Tuning a nanobody against a peptidylprolyl isomerase

The surface this nanobody covers, on a eukaryotic peptidylprolyl isomerase, combines a cluster of aromatic side chains, a loop rich in glycine and valine, and a polar edge bearing both positive and negative charge. All structures and binding outcomes described here are model predictions, and experiments might show something different.

Target sequence: MSAFVPVPGCATRFRVLNQAPPSAPVVERGDVVVVHAKGVVKETQKTFWSTKDPGQKPFEYTAGVGGVITGWDRGCLGARVGETRELDIPASEGYGAGGFPAWGIPPNGALVFEIEVLSVRGK

Starting nanobody sequence: EVQLVESGGGLVQPGGSLTLSCAASGSTSNIIEMAWYRQAPGKKRELVAGITRGGSAYYMDSVKGRFTISRDNAKNSVYLQMNSLRAEDTAVYYCTASEPLPGGPSLYAYWGQGTLVTVSS

A model of the two together, with the target as the first chain:
Amino acid sequence: MSAFVPVPGCATRFRVLNQAPPSAPVVERGDVVVVHAKGVVKETQKTFWSTKDPGQKPFEYTAGVGGVITGWDRGCLGARVGETRELDIPASEGYGAGGFPAWGIPPNGALVFEIEVLSVRGK
Amino acid sequence: EVQLVESGGGLVQPGGSLTLSCAASGSTSNIIEMAWYRQAPGKKRELVAGITRGGSAYYMDSVKGRFTISRDNAKNSVYLQMNSLRAEDTAVYYCTASEPLPGGPSLYAYWGQGTLVTVSS
Repeated sequence: MSAFVPVPGCATRFRVLNQAPPSAPVVERGDVVVVHAKGVVKETQKTFWSTKDPGQKPFEYTAGVGGVITGWDRGCLGARVGETRELDIPASEGYGAGGFPAWGIPPNGALVFEIEVLSVRGK
Repeated sequence: EVQLVESGGGLVQPGGSLTLSCAASGSTSNIIEMAWYRQAPGKKRELVAGITRGGSAYYMDSVKGRFTISRDNAKNSVYLQMNSLRAEDTAVYYCTASEPLPGGPSLYAYWGQGTLVTVSS
């Protein structure tokens, strides 16, 4: 397993699980990105969300504009289409002291996301 | 429902400084992030800086080293200290406060009315 490295300017860390071709498009601020993803509460190891569960579909978001939790939004910048990366997101860059109980995330819950970049629209 | 009140905009000369303030009120217990966006005439709105409830701050590249975001959790307020202002910083600045949405990492953002910052000699 590769070592985690810090996301620039963040406490969130990432590692690459599957490398993309070096010519693949890069996720940049403002891009509309489509991913498969799985989210796990780090302390309990329970999966709280997966785009591959029955009835789910790939997740679409605009990168780097604050539309998703901080650890994810900053942690996916610079990823290439076809890359899978794992994000280790501390609570301070996730759901914080309150957690998100409706989603099964406890107070101060740290998160691990496995994120596969499927496409960046227009690239 | 969350209400945001921005203040501190105005006219300032290049190289000057300005502090923007934003206070959130209402149902604020689920707010996990507050941020500043700006929109200049004819340009797309862009994220300037944001700060999580836990104090983790982030900035767009063009403002790093010049702008500082800070948060007073007791007052549910966020501040943007803008130093070394340039003509390109002229924009309407909007405060946001964001809460989680179910079904992914998405956030719902409440928006303030905006405050105009003009950098001109």

Residues are numbered sequentially along each chain, without an antibody numbering scheme. In the starting design, the binder's CDR3 loop sets P100, P102 and P105 against the target's aromatic residues and lays L107 along target G67, V68 and I69. CDR1 and CDR2 meet target T70, R74, S92, E93 and Y95, while the framework covers target V65. Every mutation is in the binder, and each candidate is built from and compared with the best design so far.

What happens when CDR3 receives P102E? The candidate ranks lower, and the starting design is kept. Binder P102 rests against target F100, whereas the glutamate variant cannot be placed on the target with confidence. Exchanging a rigid nonpolar ring for a flexible charged chain may weaken that packing in this version of the loop.

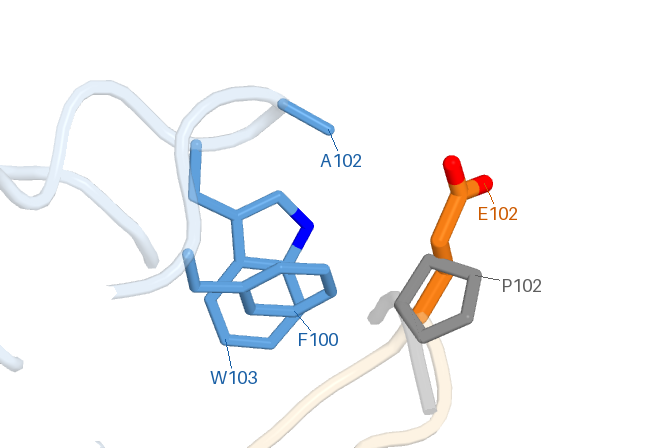
P102E is shown near target F100, A102 and W103, with the old side chain in gray, the new one in orange and target residues in blue. Only one of the repeated predictions is pictured each time, with dashes for its possible hydrogen bonds; the text follows the consensus of the predictions, so the two can differ.

How does the binder fare with I32Y in CDR1 and L107Y in CDR3? Predicted affinity decreases sharply. Binder I32 lies against target Y95, and binder L107 contacts target G67, V68 and I69 while forming a backbone-to-backbone hydrogen bond with G67. With both tyrosines, no reliable binding arrangement emerges. The rings may be too bulky for these sites, but neither mutation can be blamed individually.

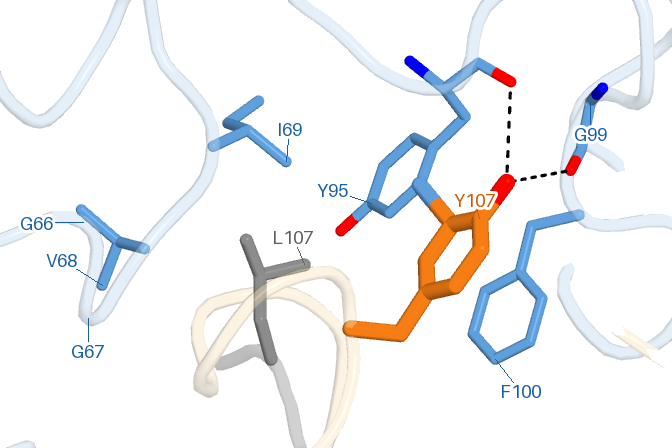
L107Y is shown with target G66 through I69, Y95 and F100.

What about I32N together with S106D in CDR3? This pair is strongly disfavored by the calculation, and its position on the target is uncertain. Asparagine replaces the hydrophobic side chain that meets target Y95, and aspartate adds charge where binder S106 only grazes target F59, G67 and V68. Either could be costly on such a nonpolar surface.

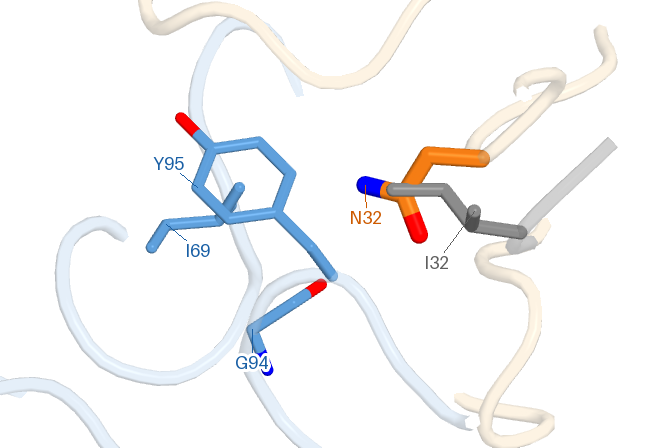
I32N is shown beside target I69, G94 and Y95.

Where does a candidate carrying S56R in CDR2 and P102F rank? It ranks far lower. Binder S56 originally sits against target E93 and hydrogen bonds to it, while binder P102 meets target F100. Arginine near a glutamate and phenylalanine near an aromatic ring sound complementary, yet the model finds no dependable complex. One or both larger side chains may fail to fit.

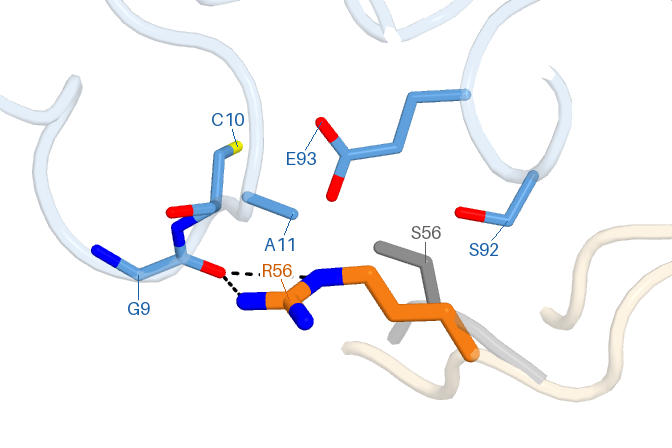
S56R is shown with target S92, E93 and G9 through A11.

What does L107W do on its own? The candidate is predicted to bind much more weakly. Leucine's packing and backbone hydrogen bond along target G67 to I69 give way to an uncertain binding geometry. This single mutation suggests that the site selects for size and shape, so a larger hydrophobic group need not improve it.

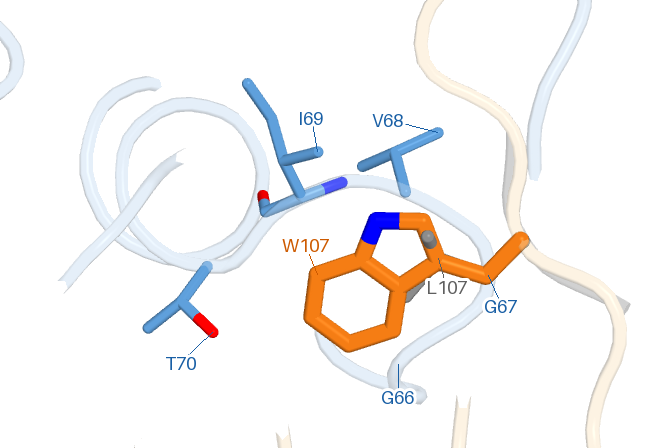
L107W is shown alongside target G66 through T70.

How does E33T in CDR1 affect the design? Predicted affinity increases, and E33T is carried forward. Binder E33 forms a hydrogen bond with target T70, whereas threonine makes only glancing contact with it. The contacts alone do not explain the gain. Possibly, stripping water from a charged glutamate costs more than its hydrogen bond repays.

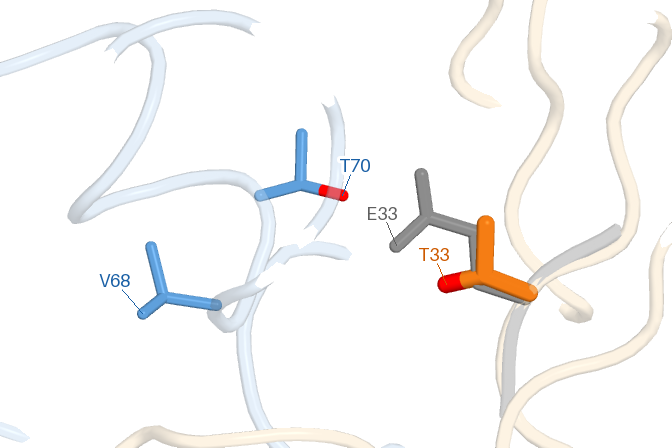
E33T is shown near target V68 and T70.

With T33 in place, what is the effect of P102E? Predicted affinity is lower, so the mutation is set aside. In the best design so far, binder P102 lies against both F100 and W103 of the target. Glutamate keeps the W103 contact but loses F100, which plausibly accounts for the decline.

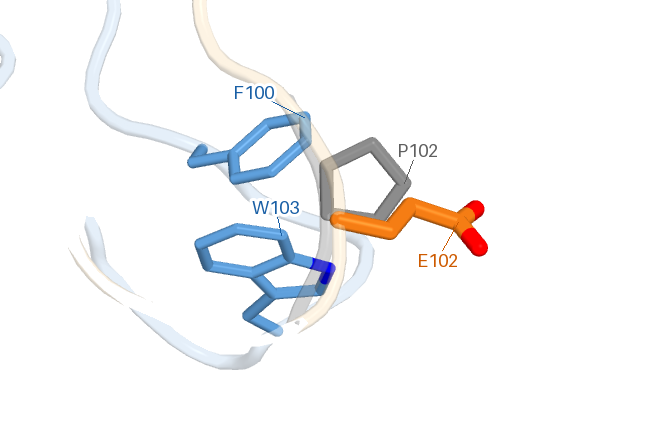
P102E is shown with target F100 and W103.

What if P102E is combined with its neighbor G103D? The candidate ranks higher and becomes the best design so far, carrying both mutations along with E33T. Here binder E102 contacts both F100 and W103 of the target, as proline does. The backbone hydrogen bond from binder G103 to target W49 is replaced by light contact between D103 and target F59 and W103, and binder P105 gains packing against target I69.

Since P102E alone ranks lower in the same background, adding G103D makes the difference, perhaps by shifting the loop into a better fit. G103D is not tried alone, so whether the glutamate contributes is unknown.

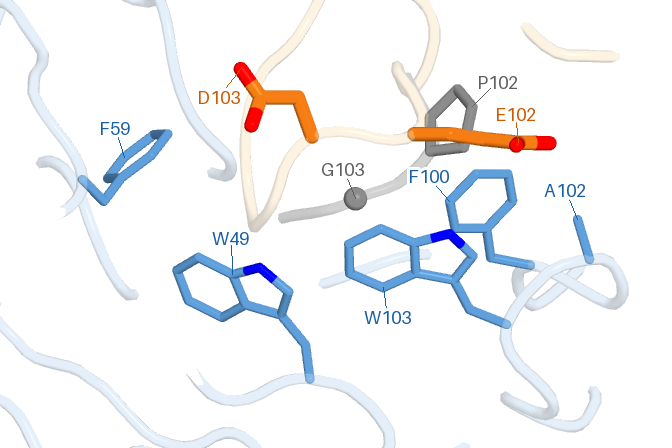
P102E and G103D are shown among target W49, F59, F100, A102 and W103.

What follows from Y59M in CDR2 plus G104D in CDR3? Predicted affinity is much lower, and the model cannot settle on a bound arrangement. Binder Y59 only brushes target R74, while the backbone of binder G104 hydrogen bonds to target Y95. Losing the glycine seems the likelier cause, although this pair cannot separate the two effects.

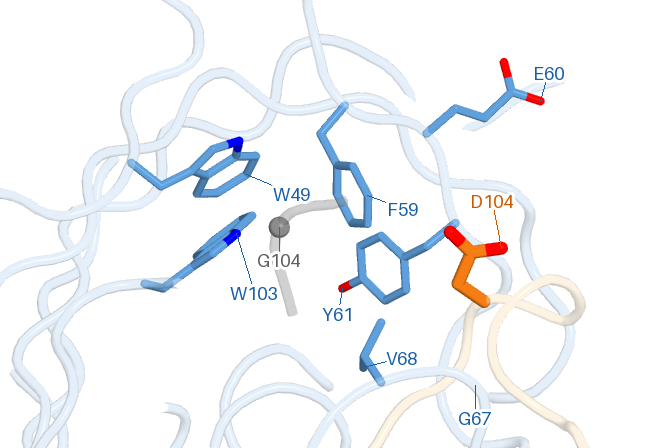
G104D is shown on the earlier design's pose, with target W49, F59, Y61, V68 and W103 among the residues drawn.

How does the calculation treat S56N? It strongly disfavors the mutation. Asparagine still hydrogen bonds to target E93, but serine's close packing against that residue disappears. This modest change hardly explains so large a drop, though it is consistent with a site that suits a small side chain. Preserving a hydrogen bond does not guarantee preserving predicted affinity.

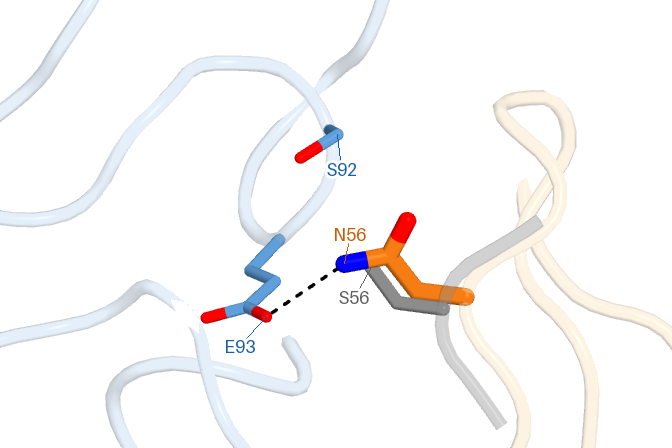
S56N is shown next to target S92 and E93.

What is the result of L107T? The candidate ranks far lower, with no trustworthy placement on the target. Threonine is shorter and more polar than leucine and branches next to the backbone, so it may cover target G67, V68 and I69 poorly or disturb the backbone hydrogen bond. Together with the tryptophan result, this points to a preference for a medium-sized aliphatic side chain.

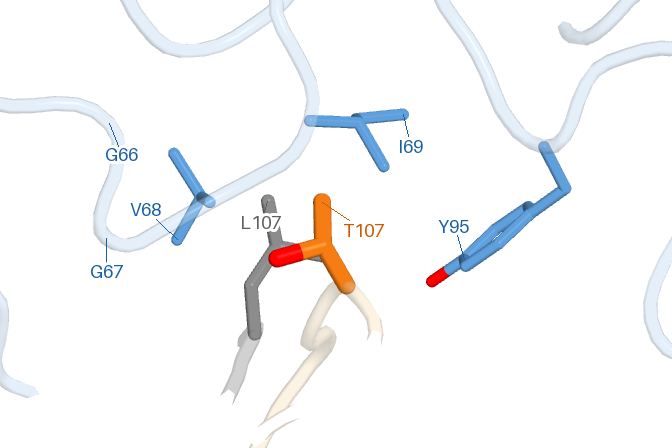
L107T is shown with target G66 through I69 and Y95.

What does adding a methyl group through G104A do? Predicted affinity decreases greatly. The backbone of binder G104 bonds to target Y95, and the alanine variant has no well-defined bound position. Glycine can adopt backbone angles and enter spaces that other residues cannot, and either property could explain why both candidates that replace it fare badly.

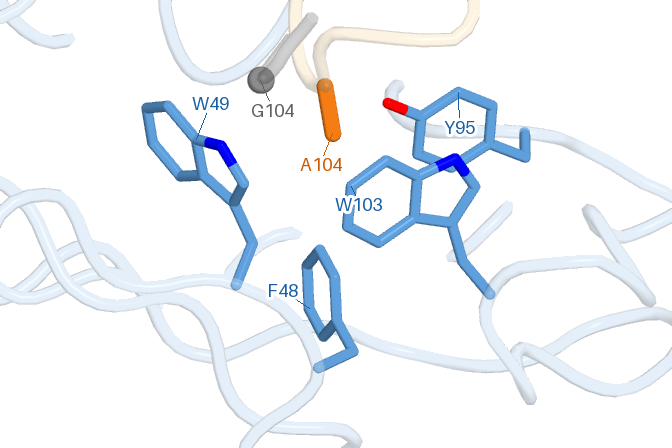
G104A is shown among target F48, W49, Y95 and W103.

How does D103S compare with the best design so far? It is predicted to bind much more weakly. Serine makes the same faint contacts with target F59 and W103 as aspartate, but neighboring binder E102 loses its packing against target F100 and W103. The aspartate therefore seems to act indirectly, supporting a loop shape that presents E102 to those rings.

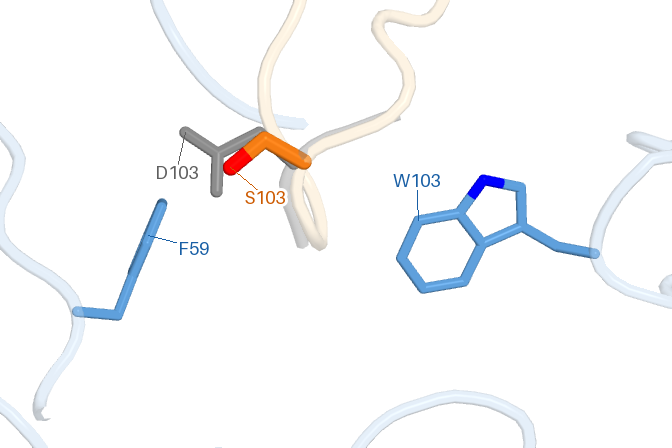
D103S is shown beside target F59 and W103.

What happens with Y58Q in CDR2? The candidate is predicted to bind more tightly, and Y58Q is kept. Binder Y58 leans on target T70 and R74. Glutamine gives up the T70 packing but stays against R74 and adds a hydrogen bond to it. An amide oxygen is a good acceptor for arginine, which may make it a better match for this polar edge.

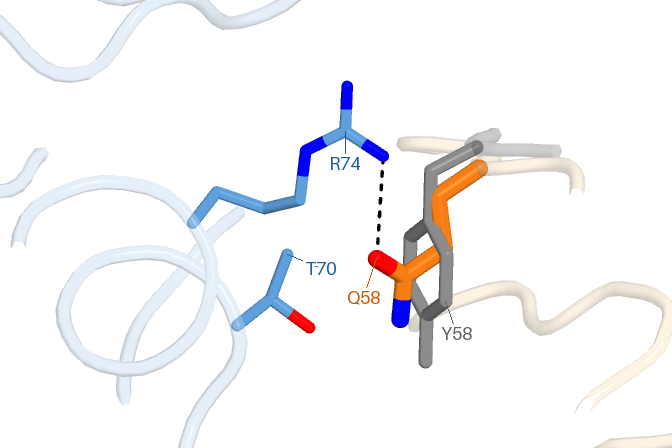
Y58Q is shown with target T70 and R74.

How does the design respond to P100L in CDR3? It ranks far lower, and proline stays. Binder P100 nestles against target Y95 and F100, while the leucine variant yields no convincing complex. Leucine is also hydrophobic, so the loss may reflect proline's compact shape or its restraint of the loop backbone.

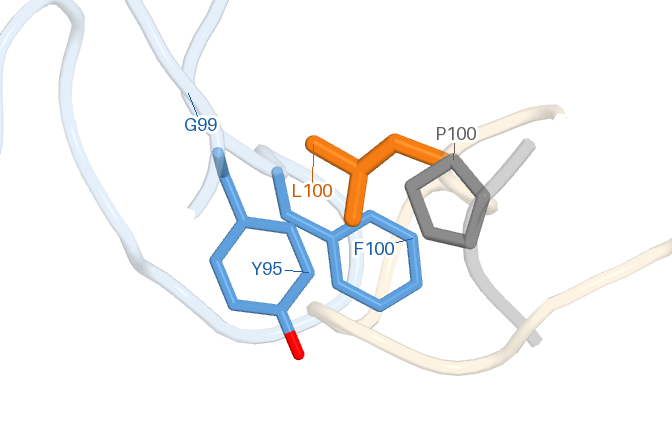
P100L is shown on the earlier design's pose, near target Y95, G99 and F100.

The best design overall carries E33T, Y58Q, P102E and G103D. It ranks far higher than the starting nanobody, and its interface is predicted with confidence.

Final nanobody sequence: EVQLVESGGGLVQPGGSLTLSCAASGSTSNIITMAWYRQAPGKKRELVAGITRGGSAQYMDSVKGRFTISRDNAKNSVYLQMNSLRAEDTAVYYCTASEPLEDGPSLYAYWGQGTLVTVSS

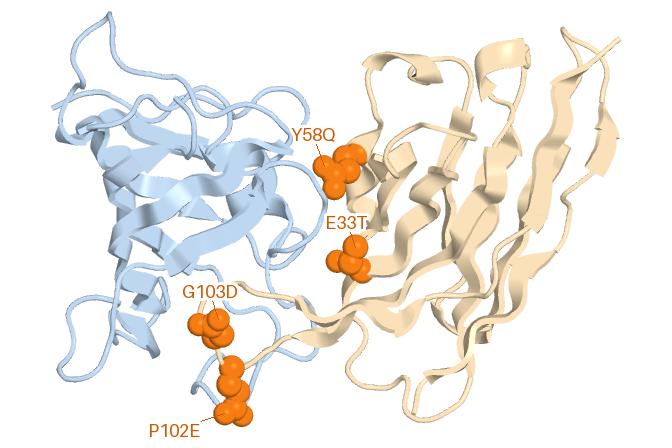
The whole final complex is shown with the target in pale blue, the binder in pale orange and the side chains that differ from the start as orange spheres.

For this target, the predictions favor a closely fitted CDR3. Binder P105 sits among target W49, F59, V68, I69 and W72, and backbone hydrogen bonds join binder P105 and L107 to target I69 and G67, respectively. Around that core, the favored binder residues are a compact proline at 100, glycine at 104 and leucine at 107. Glutamate at 102 is favored only alongside aspartate at 103, so those positions are best judged together.

Outside CDR3, the predictions favor small or neutral polar side chains on the binder: threonine at 33 near target T70, serine at 56 against target E93, and glutamine at 58 bonding to target R74. Binder I32 covers target Y95, and framework Y37 and L47 hold target V65, although no candidate isolates their contributions. Binder K64 lies near the like charge of target R74, a possible repulsion that remains untested.

The changes to avoid, by these predictions, are aromatic or small polar residues at binder position 107, any side chain at 104, larger residues at 56, leucine at 100, and removal of D103 while E102 is present.